Side-chain substitutions in a minibinder against an ABC transporter ATPase

The starting design was a 65-residue minibinder that sat against the ATPase component of a bacterial ABC-type uptake system, pairing two of its strands with target strands and laying a helix alongside. Every structure and every change in binding described here was computed, not measured.

Target sequence: MADLRAQAWQTLSGGERQRVHIARALAQSPRVMFLDEPTNHLDIHHQIEILRMVRRLDLTSIIALHDLNLAAMFCDRIVVLQAGTVAACGTPAEVLTQTLLRKVFRVEAEVSFGPEPGQPHIRFSGV

Starting binder: PAKWVRYEDFVTILLDSGVKIVYLYTDGREPEVYAVREPNGELSDEEIKEIVLVLFDVMKELRNQ

One binder strand, from Val19 to Leu24, ran along target residues Arg31 to Asp36. The other, from Val33 to Arg37, lay between the target strands bearing Ile63 and Val79. The binder's helix covered target Val79, Leu81 and Val86. Each round made substitutions in the incumbent, the best binder up to that point.

The first round made Phe56Asp in the helix, where the ring had rested on target Leu81 and Gly84. Relative to the incumbent, this weakened the predicted association, and it was discarded. The aspartate still reached Leu81 but not Gly84. A short, charged side chain was probably a poor cover for this nonpolar patch.

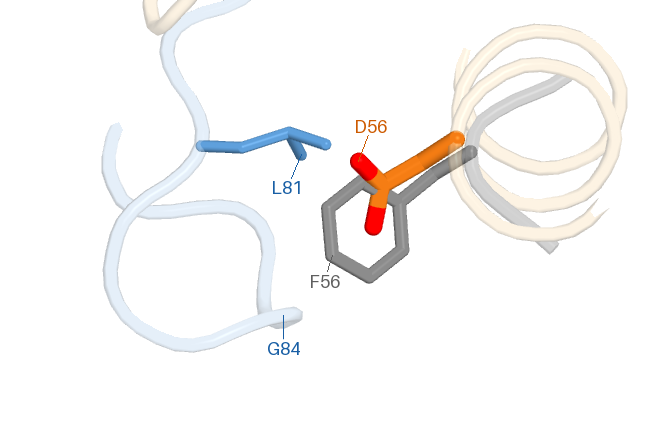
Phe56Asp, with the old side chain in gray, the new one in orange, and target Leu81 and Gly84 in blue. The close-ups each come from a single predicted structure, whose polar contacts are dashed; the description keeps to bonds found in a majority of the models.

Pro39Met replaced a loop proline lying against target Asp58 and Leu59. The modelled binder held on about as tightly as the incumbent, so proline stayed. Methionine kept those contacts and added a backbone hydrogen bond to target Thr60, but binder Arg37 and Asn40 lost polar interactions. The gains and losses may have cancelled.

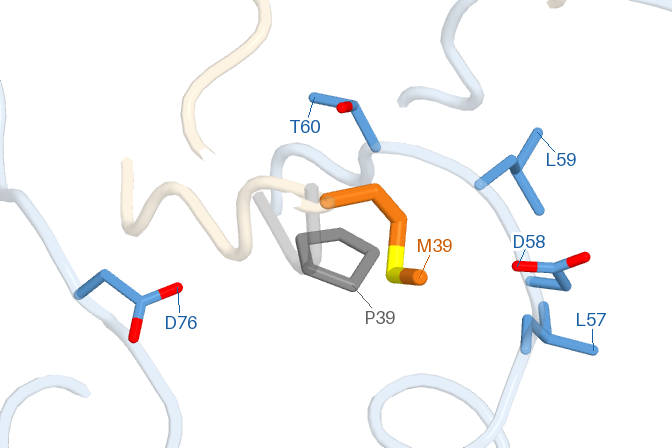
Pro39Met beside target Asp58, Leu59 and Thr60.

Arg29Lys altered a loop residue that formed a salt bridge with target Glu37. The variant's computed grip was no tighter or looser than before, and arginine remained. Lysine found no lasting partner, which suggested that the bridge contributed little.

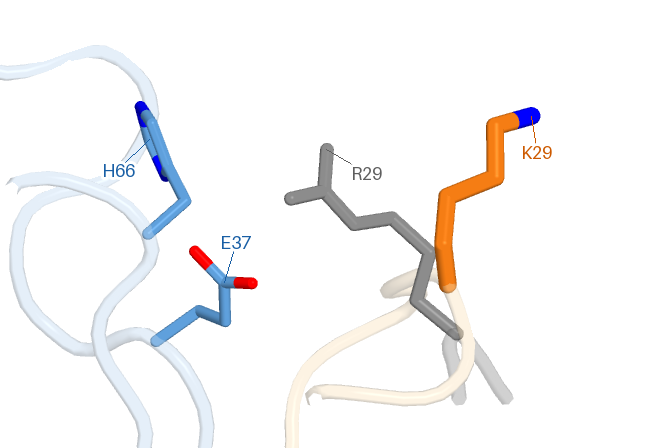
Arg29Lys near target Glu37 and His66.

In the same loop, Asp27Gly removed a carboxylate that sat close to the like charge of target Glu37. The substitution enhanced predicted affinity, and the variant became the incumbent. The glycine backbone hydrogen-bonded to target Asp36, while binder Arg29 gained contact with target His66. Relief of repulsion was a likely cause, perhaps helped by the wider range of backbone angles open to glycine.

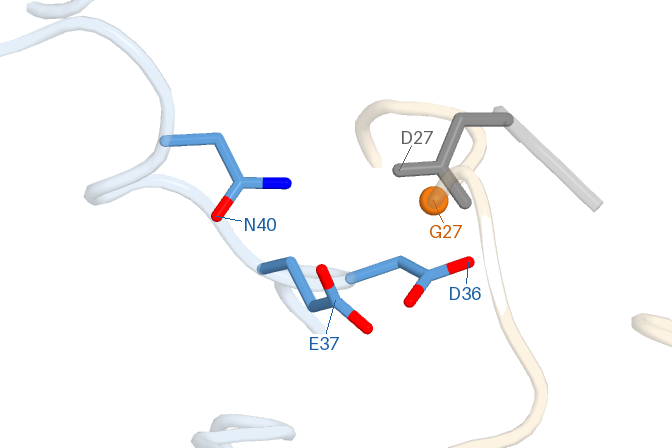
Asp27Gly with target Asp36, Glu37 and Asn40.

Tyr34Phe took the hydroxyl from a strand residue nestled among target Phe34, Ile62 and Leu81. All told, the variant was predicted to bind no differently and was not kept. The ring contacts and backbone pairing with target Val79 survived, so the hydroxyl appeared dispensable.

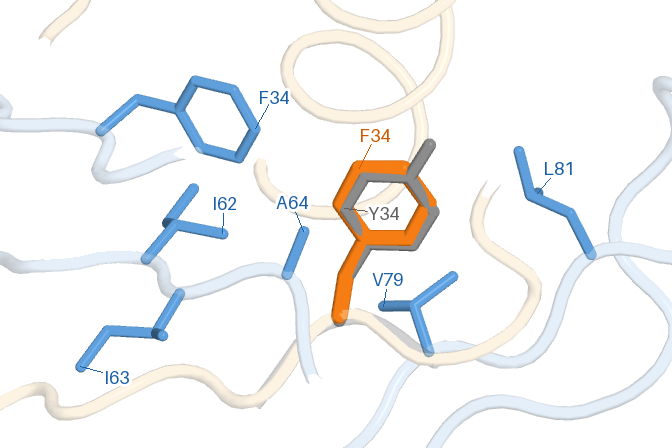
Binder Tyr34Phe among target Phe34, Ile62, Val79 and Leu81.

Arg37Lys changed a strand residue that touched target Arg55 and Phe74 and formed a salt bridge with target Asp76. Introducing it left modelled binding intact, and the incumbent stood. Lysine gave up Phe74 and a hydrogen bond to the Arg55 backbone, but retained the salt bridge and strand pairing, which may have been the more important features.

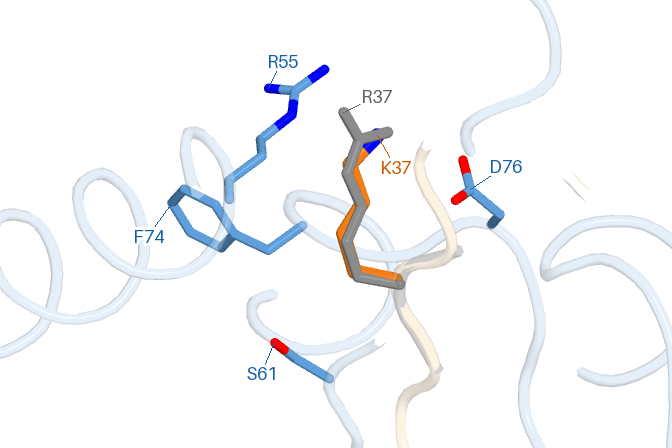
Arg37Lys with target Arg55, Ser61, Phe74 and Asp76.

The next round combined Tyr23Met and Leu24Glu in one strand. The tyrosine had lain on target Phe34 and hydrogen-bonded to target Asp36, while the leucine had fitted among target His21, Ile22, Ala25, Met33 and Leu35. The pair greatly weakened the predicted association and was rejected. The binder adopted a different pose, in which the methionine had no stable contact and the glutamate engaged target Arg24 and Gln28. The cost of burying a charge in a largely nonpolar pocket was a plausible cause, although this round could not separate the substitutions.

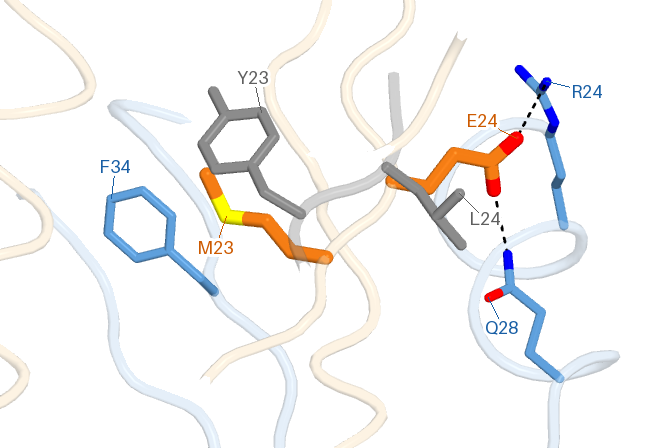
Tyr23Met and Leu24Glu with target Arg24, Gln28 and Phe34, the earlier binder superimposed on the variant's pose.

Phe10Tyr and Glu32Asn were made together in separate loops. The phenylalanine had leaned on target Gln28, and the glutamate had touched target Phe105 and paired with the backbone of target Leu81. Afterwards the binder was predicted to hold on more tightly, and both substitutions were carried forward. Each preserved the old contacts and added a hydrogen bond, tyrosine to Gln28 and asparagine to the Leu81 backbone. Either bond could have helped, but neither substitution was tested alone.

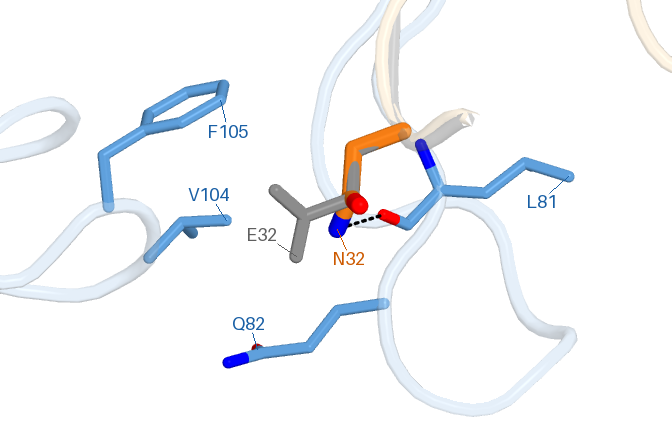
Glu32Asn beside target Leu81, Gln82, Val104 and Phe105.

Phe56Tyr returned to the helix position over target Leu81 and Gly84. The modelled grip was about the same, and phenylalanine stayed. Tyrosine maintained both contacts. Taken with the aspartate result, this suggested that the patch needed a broad nonpolar face but could tolerate a hydroxyl at its edge.

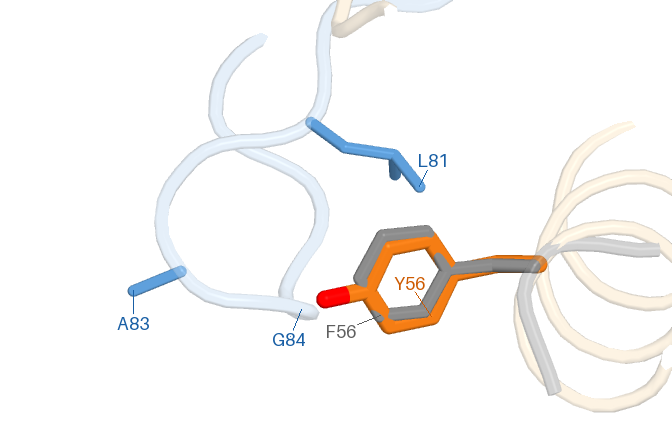
Phe56Tyr over target Leu81, Ala83 and Gly84.

Tyr23Met was then paired with Leu24Pro, replacing the tyrosine on target Phe34 and Asp36 and the pocket leucine whose backbone bonded to those same residues. The combination sharply reduced predicted affinity and was dropped. Methionine touched Phe34, and proline reached target His21, Ala25 and Leu35, but the backbone bonds at binder position 24 disappeared. Proline has no amide hydrogen to donate and fits poorly in a strand, making it the likelier cause.

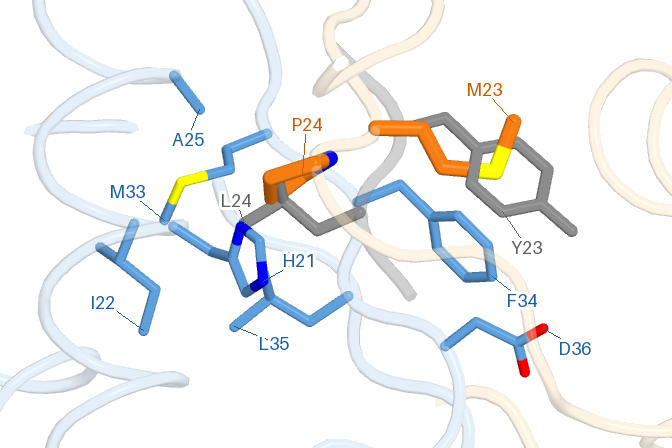
Tyr23Met and Leu24Pro with target His21, Ala25, Phe34, Leu35 and Asp36.

Leu24Ser changed only the leucine, which sat against target Ile22, Ala25, Met33 and Leu35. This variant was computed to bind far more weakly and was set aside. It could not be placed reliably on the target, so no new contacts could be described. The single change established the position's importance, presumably because a small polar side chain could not replace leucine's hydrophobic bulk.

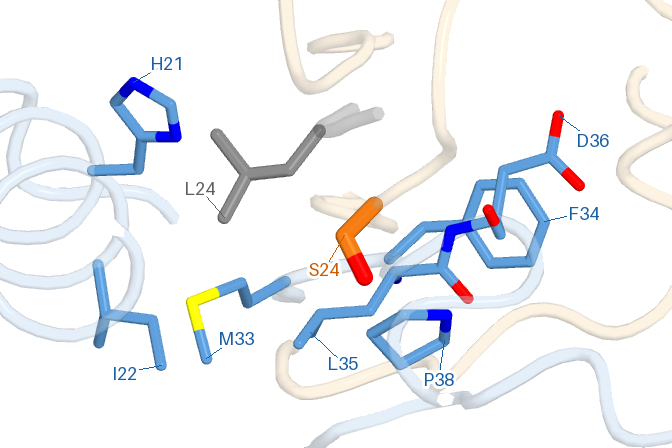
Leu24Ser superimposed on the incumbent's pose, with target Ile22, Met33, Phe34 and Leu35.

Lys20Arg and Leu24Phe altered the same strand, where the lysine had contacted target Gln28 and Pro30 and the leucine had filled its pocket. Introducing them lowered predicted binding by a large margin, and neither was retained. Arginine kept the lysine's contacts except Pro30. Phenylalanine touched target His21 and Ala25 but lost target Ile22, Met33 and Leu35, along with the backbone bond to target Asp36. The ring was probably too bulky to seat properly, although a contribution from arginine could not be excluded.

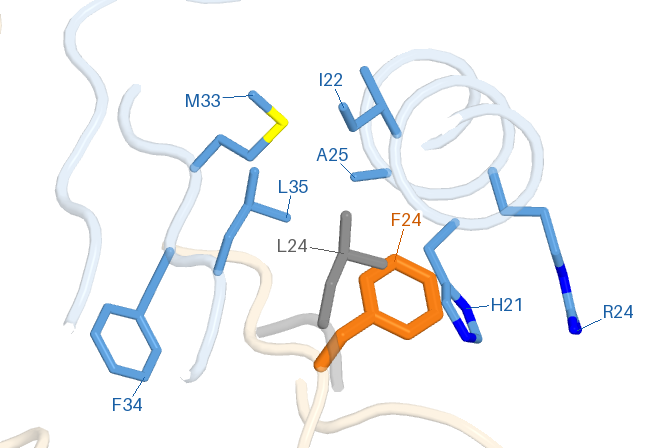
Leu24Phe with target His21, Ile22, Ala25, Met33 and Leu35.

Leu53Ile exchanged a helix residue touching target Val86 for its isomer. This weakened the computed association, so leucine remained. Isoleucine still touched Val86, and the loss of a distant hydrogen bond from binder Gly28 to target Asp36 offered no clear explanation. Branching close to the backbone may have suited the helix less well.

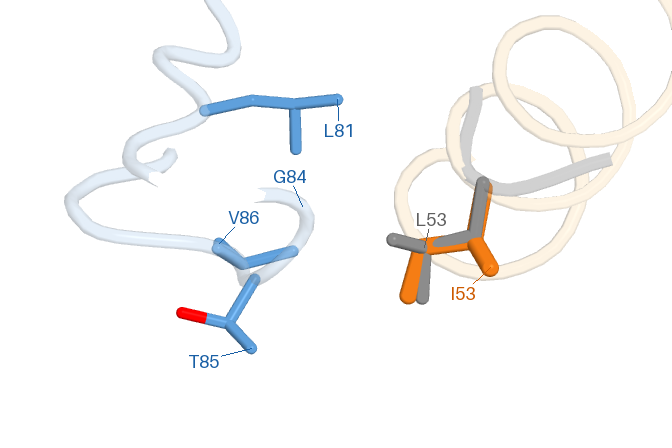
Leu53Ile near target Leu81, Gly84, Thr85 and Val86.

Phe56Tyr was next combined with Met59Ile. In the incumbent's helix, the phenylalanine covered target Leu81 and Gly84 and the methionine reached target Phe34. The resulting binder was expected to hold on about as tightly as before and was not adopted. Both new side chains kept those partners, consistent with a surface that accepted these conservative exchanges.

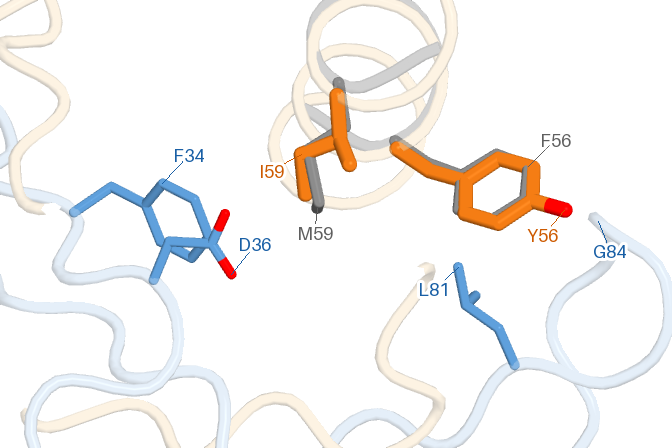
Phe56Tyr and Met59Ile with target Phe34, Asp36, Leu81 and Gly84.

Tyr23Trp enlarged the ring lying across target Phe34 and Asp36. The predicted grip was neither tighter nor looser, and the incumbent was unchanged. Tryptophan touched both residues but lacked the hydrogen bond to Asp36, suggesting that this bond was not essential.

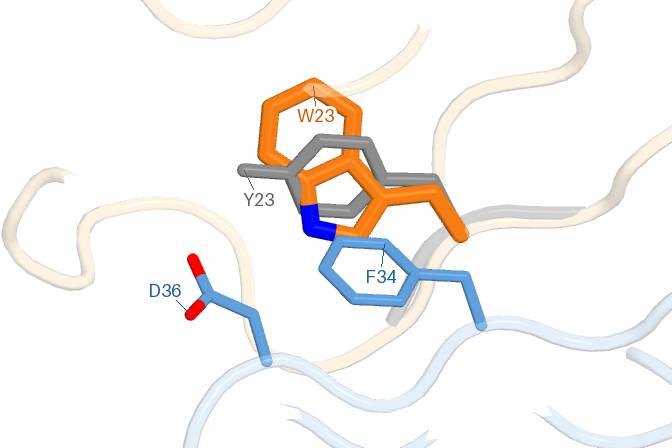
Tyr23Trp against target Phe34 and Asp36.

Tyr23Met was then made alone, again removing the ring on target Phe34 and its hydrogen bond to target Asp36. The substitution enhanced predicted affinity and was carried into a new incumbent. Methionine touched only Phe34, but its binder neighbours rearranged: Leu24 reached target His21, Thr26 hydrogen-bonded to Asp36, and Tyr25 lost contacts. A slimmer, more flexible side chain may have let this segment settle in a way that neither ring allowed. The result also pointed to the position 24 substitutions as the source of the losses in the earlier pairs containing Tyr23Met.

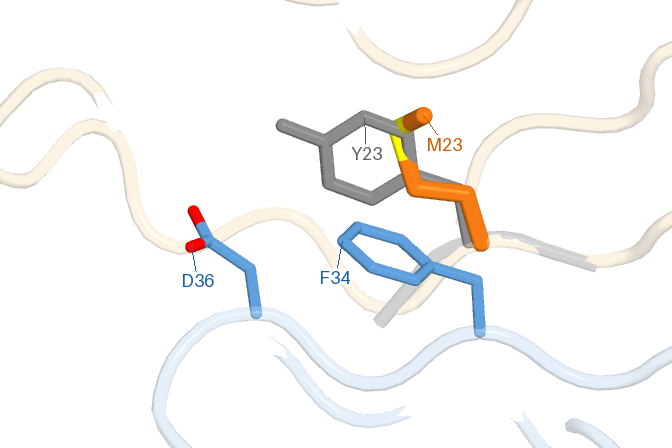
Tyr23Met against target Phe34 and Asp36.

Val36Trp placed a large ring at a strand position that touched target Ile62 and Arg77. Overall, the variant bound more weakly in the prediction and was discarded. Tryptophan kept these contacts and added target Thr60, but binder Leu55 lost its contact with Ile62. The extra bulk may have crowded the binder's helix away from the target.

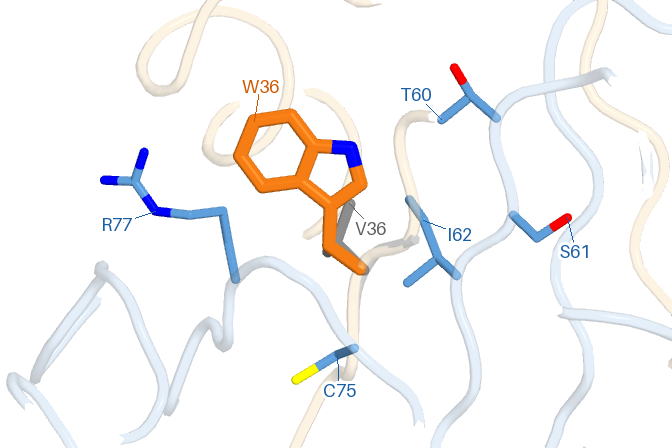
Val36Trp among target Thr60, Ile62 and Arg77.

Tyr34Phe and Met59Ile were tried together. The tyrosine lay among target Phe34, Ile62 and Leu81, and the methionine now touched target Phe34 and Asp36. Introducing the pair left predicted binding much as it was, and neither was kept. Only the contact from position 59 to Asp36 disappeared, so the preserved hydrophobic packing probably sufficed.

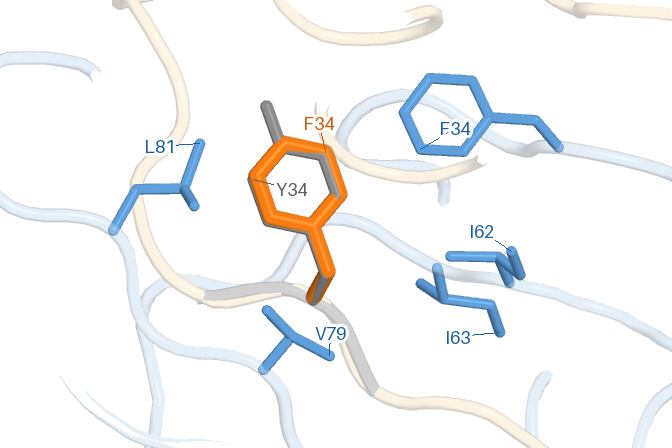
Binder Tyr34Phe with target Phe34, Ile62, Ile63, Val79 and Leu81.

Lys20Leu replaced a side chain that hydrogen-bonded to the backbone of target Gln28. Relative to the incumbent, it did not appreciably alter the modelled association, and lysine stayed. Leucine traded that bond for contact with target Pro30, while backbone pairing with target Arg31 and Val32 persisted. The position seemed to act mainly through its backbone.

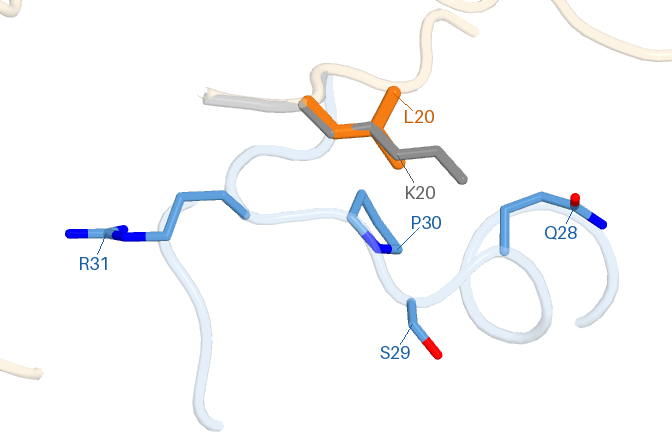
Lys20Leu beside target Gln28, Ser29, Pro30 and Arg31.

The best design of the series carried Phe10Tyr, Tyr23Met, Asp27Gly and Glu32Asn. Its predicted binding was far better than that of the starting design, and its interface was modelled with confidence.

Final binder: PAKWVRYEDYVTILLDSGVKIVMLYTGGREPNVYAVREPNGELSDEEIKEIVLVLFDVMKELRNQ

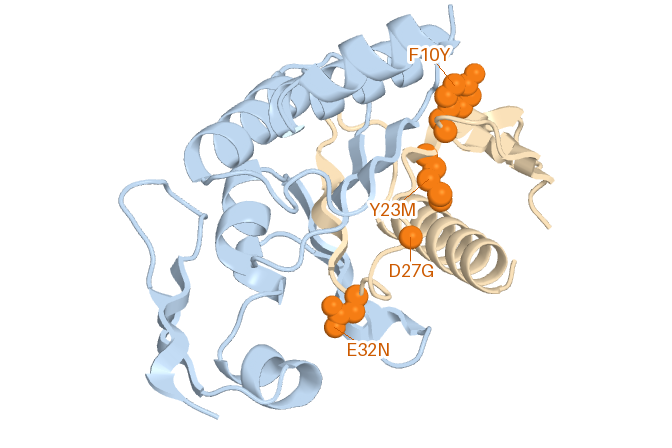
The final complex, with the target in pale blue, the binder in pale orange, and side chains that differ from the start as orange spheres.

For this target, the predictions favored a binder anchored by backbone pairing along positions 20 to 24 and 32 to 37, with hydrophobic side chains sized to their sites. Binder Leu24 was the clearest requirement, since every variant carrying serine, glutamate, proline or phenylalanine there fared far worse. They also favored methionine over the aromatic rings tried at 23, valine over tryptophan at 36, and leucine over isoleucine at 53. Either phenylalanine or tyrosine served at 34 and 56, whereas aspartate at 56 was a choice to avoid.

Around this core, the predictions favored glycine over an acidic residue at binder position 27, next to target Asp36 and Glu37, and the hydrogen-bonding combination of binder Tyr10 and Asn32. Binder positions 20, 29, 37, 39 and 59 each accepted an alternative with little predicted effect, leaving some freedom provided that the strand pairing and hydrophobic fit were preserved.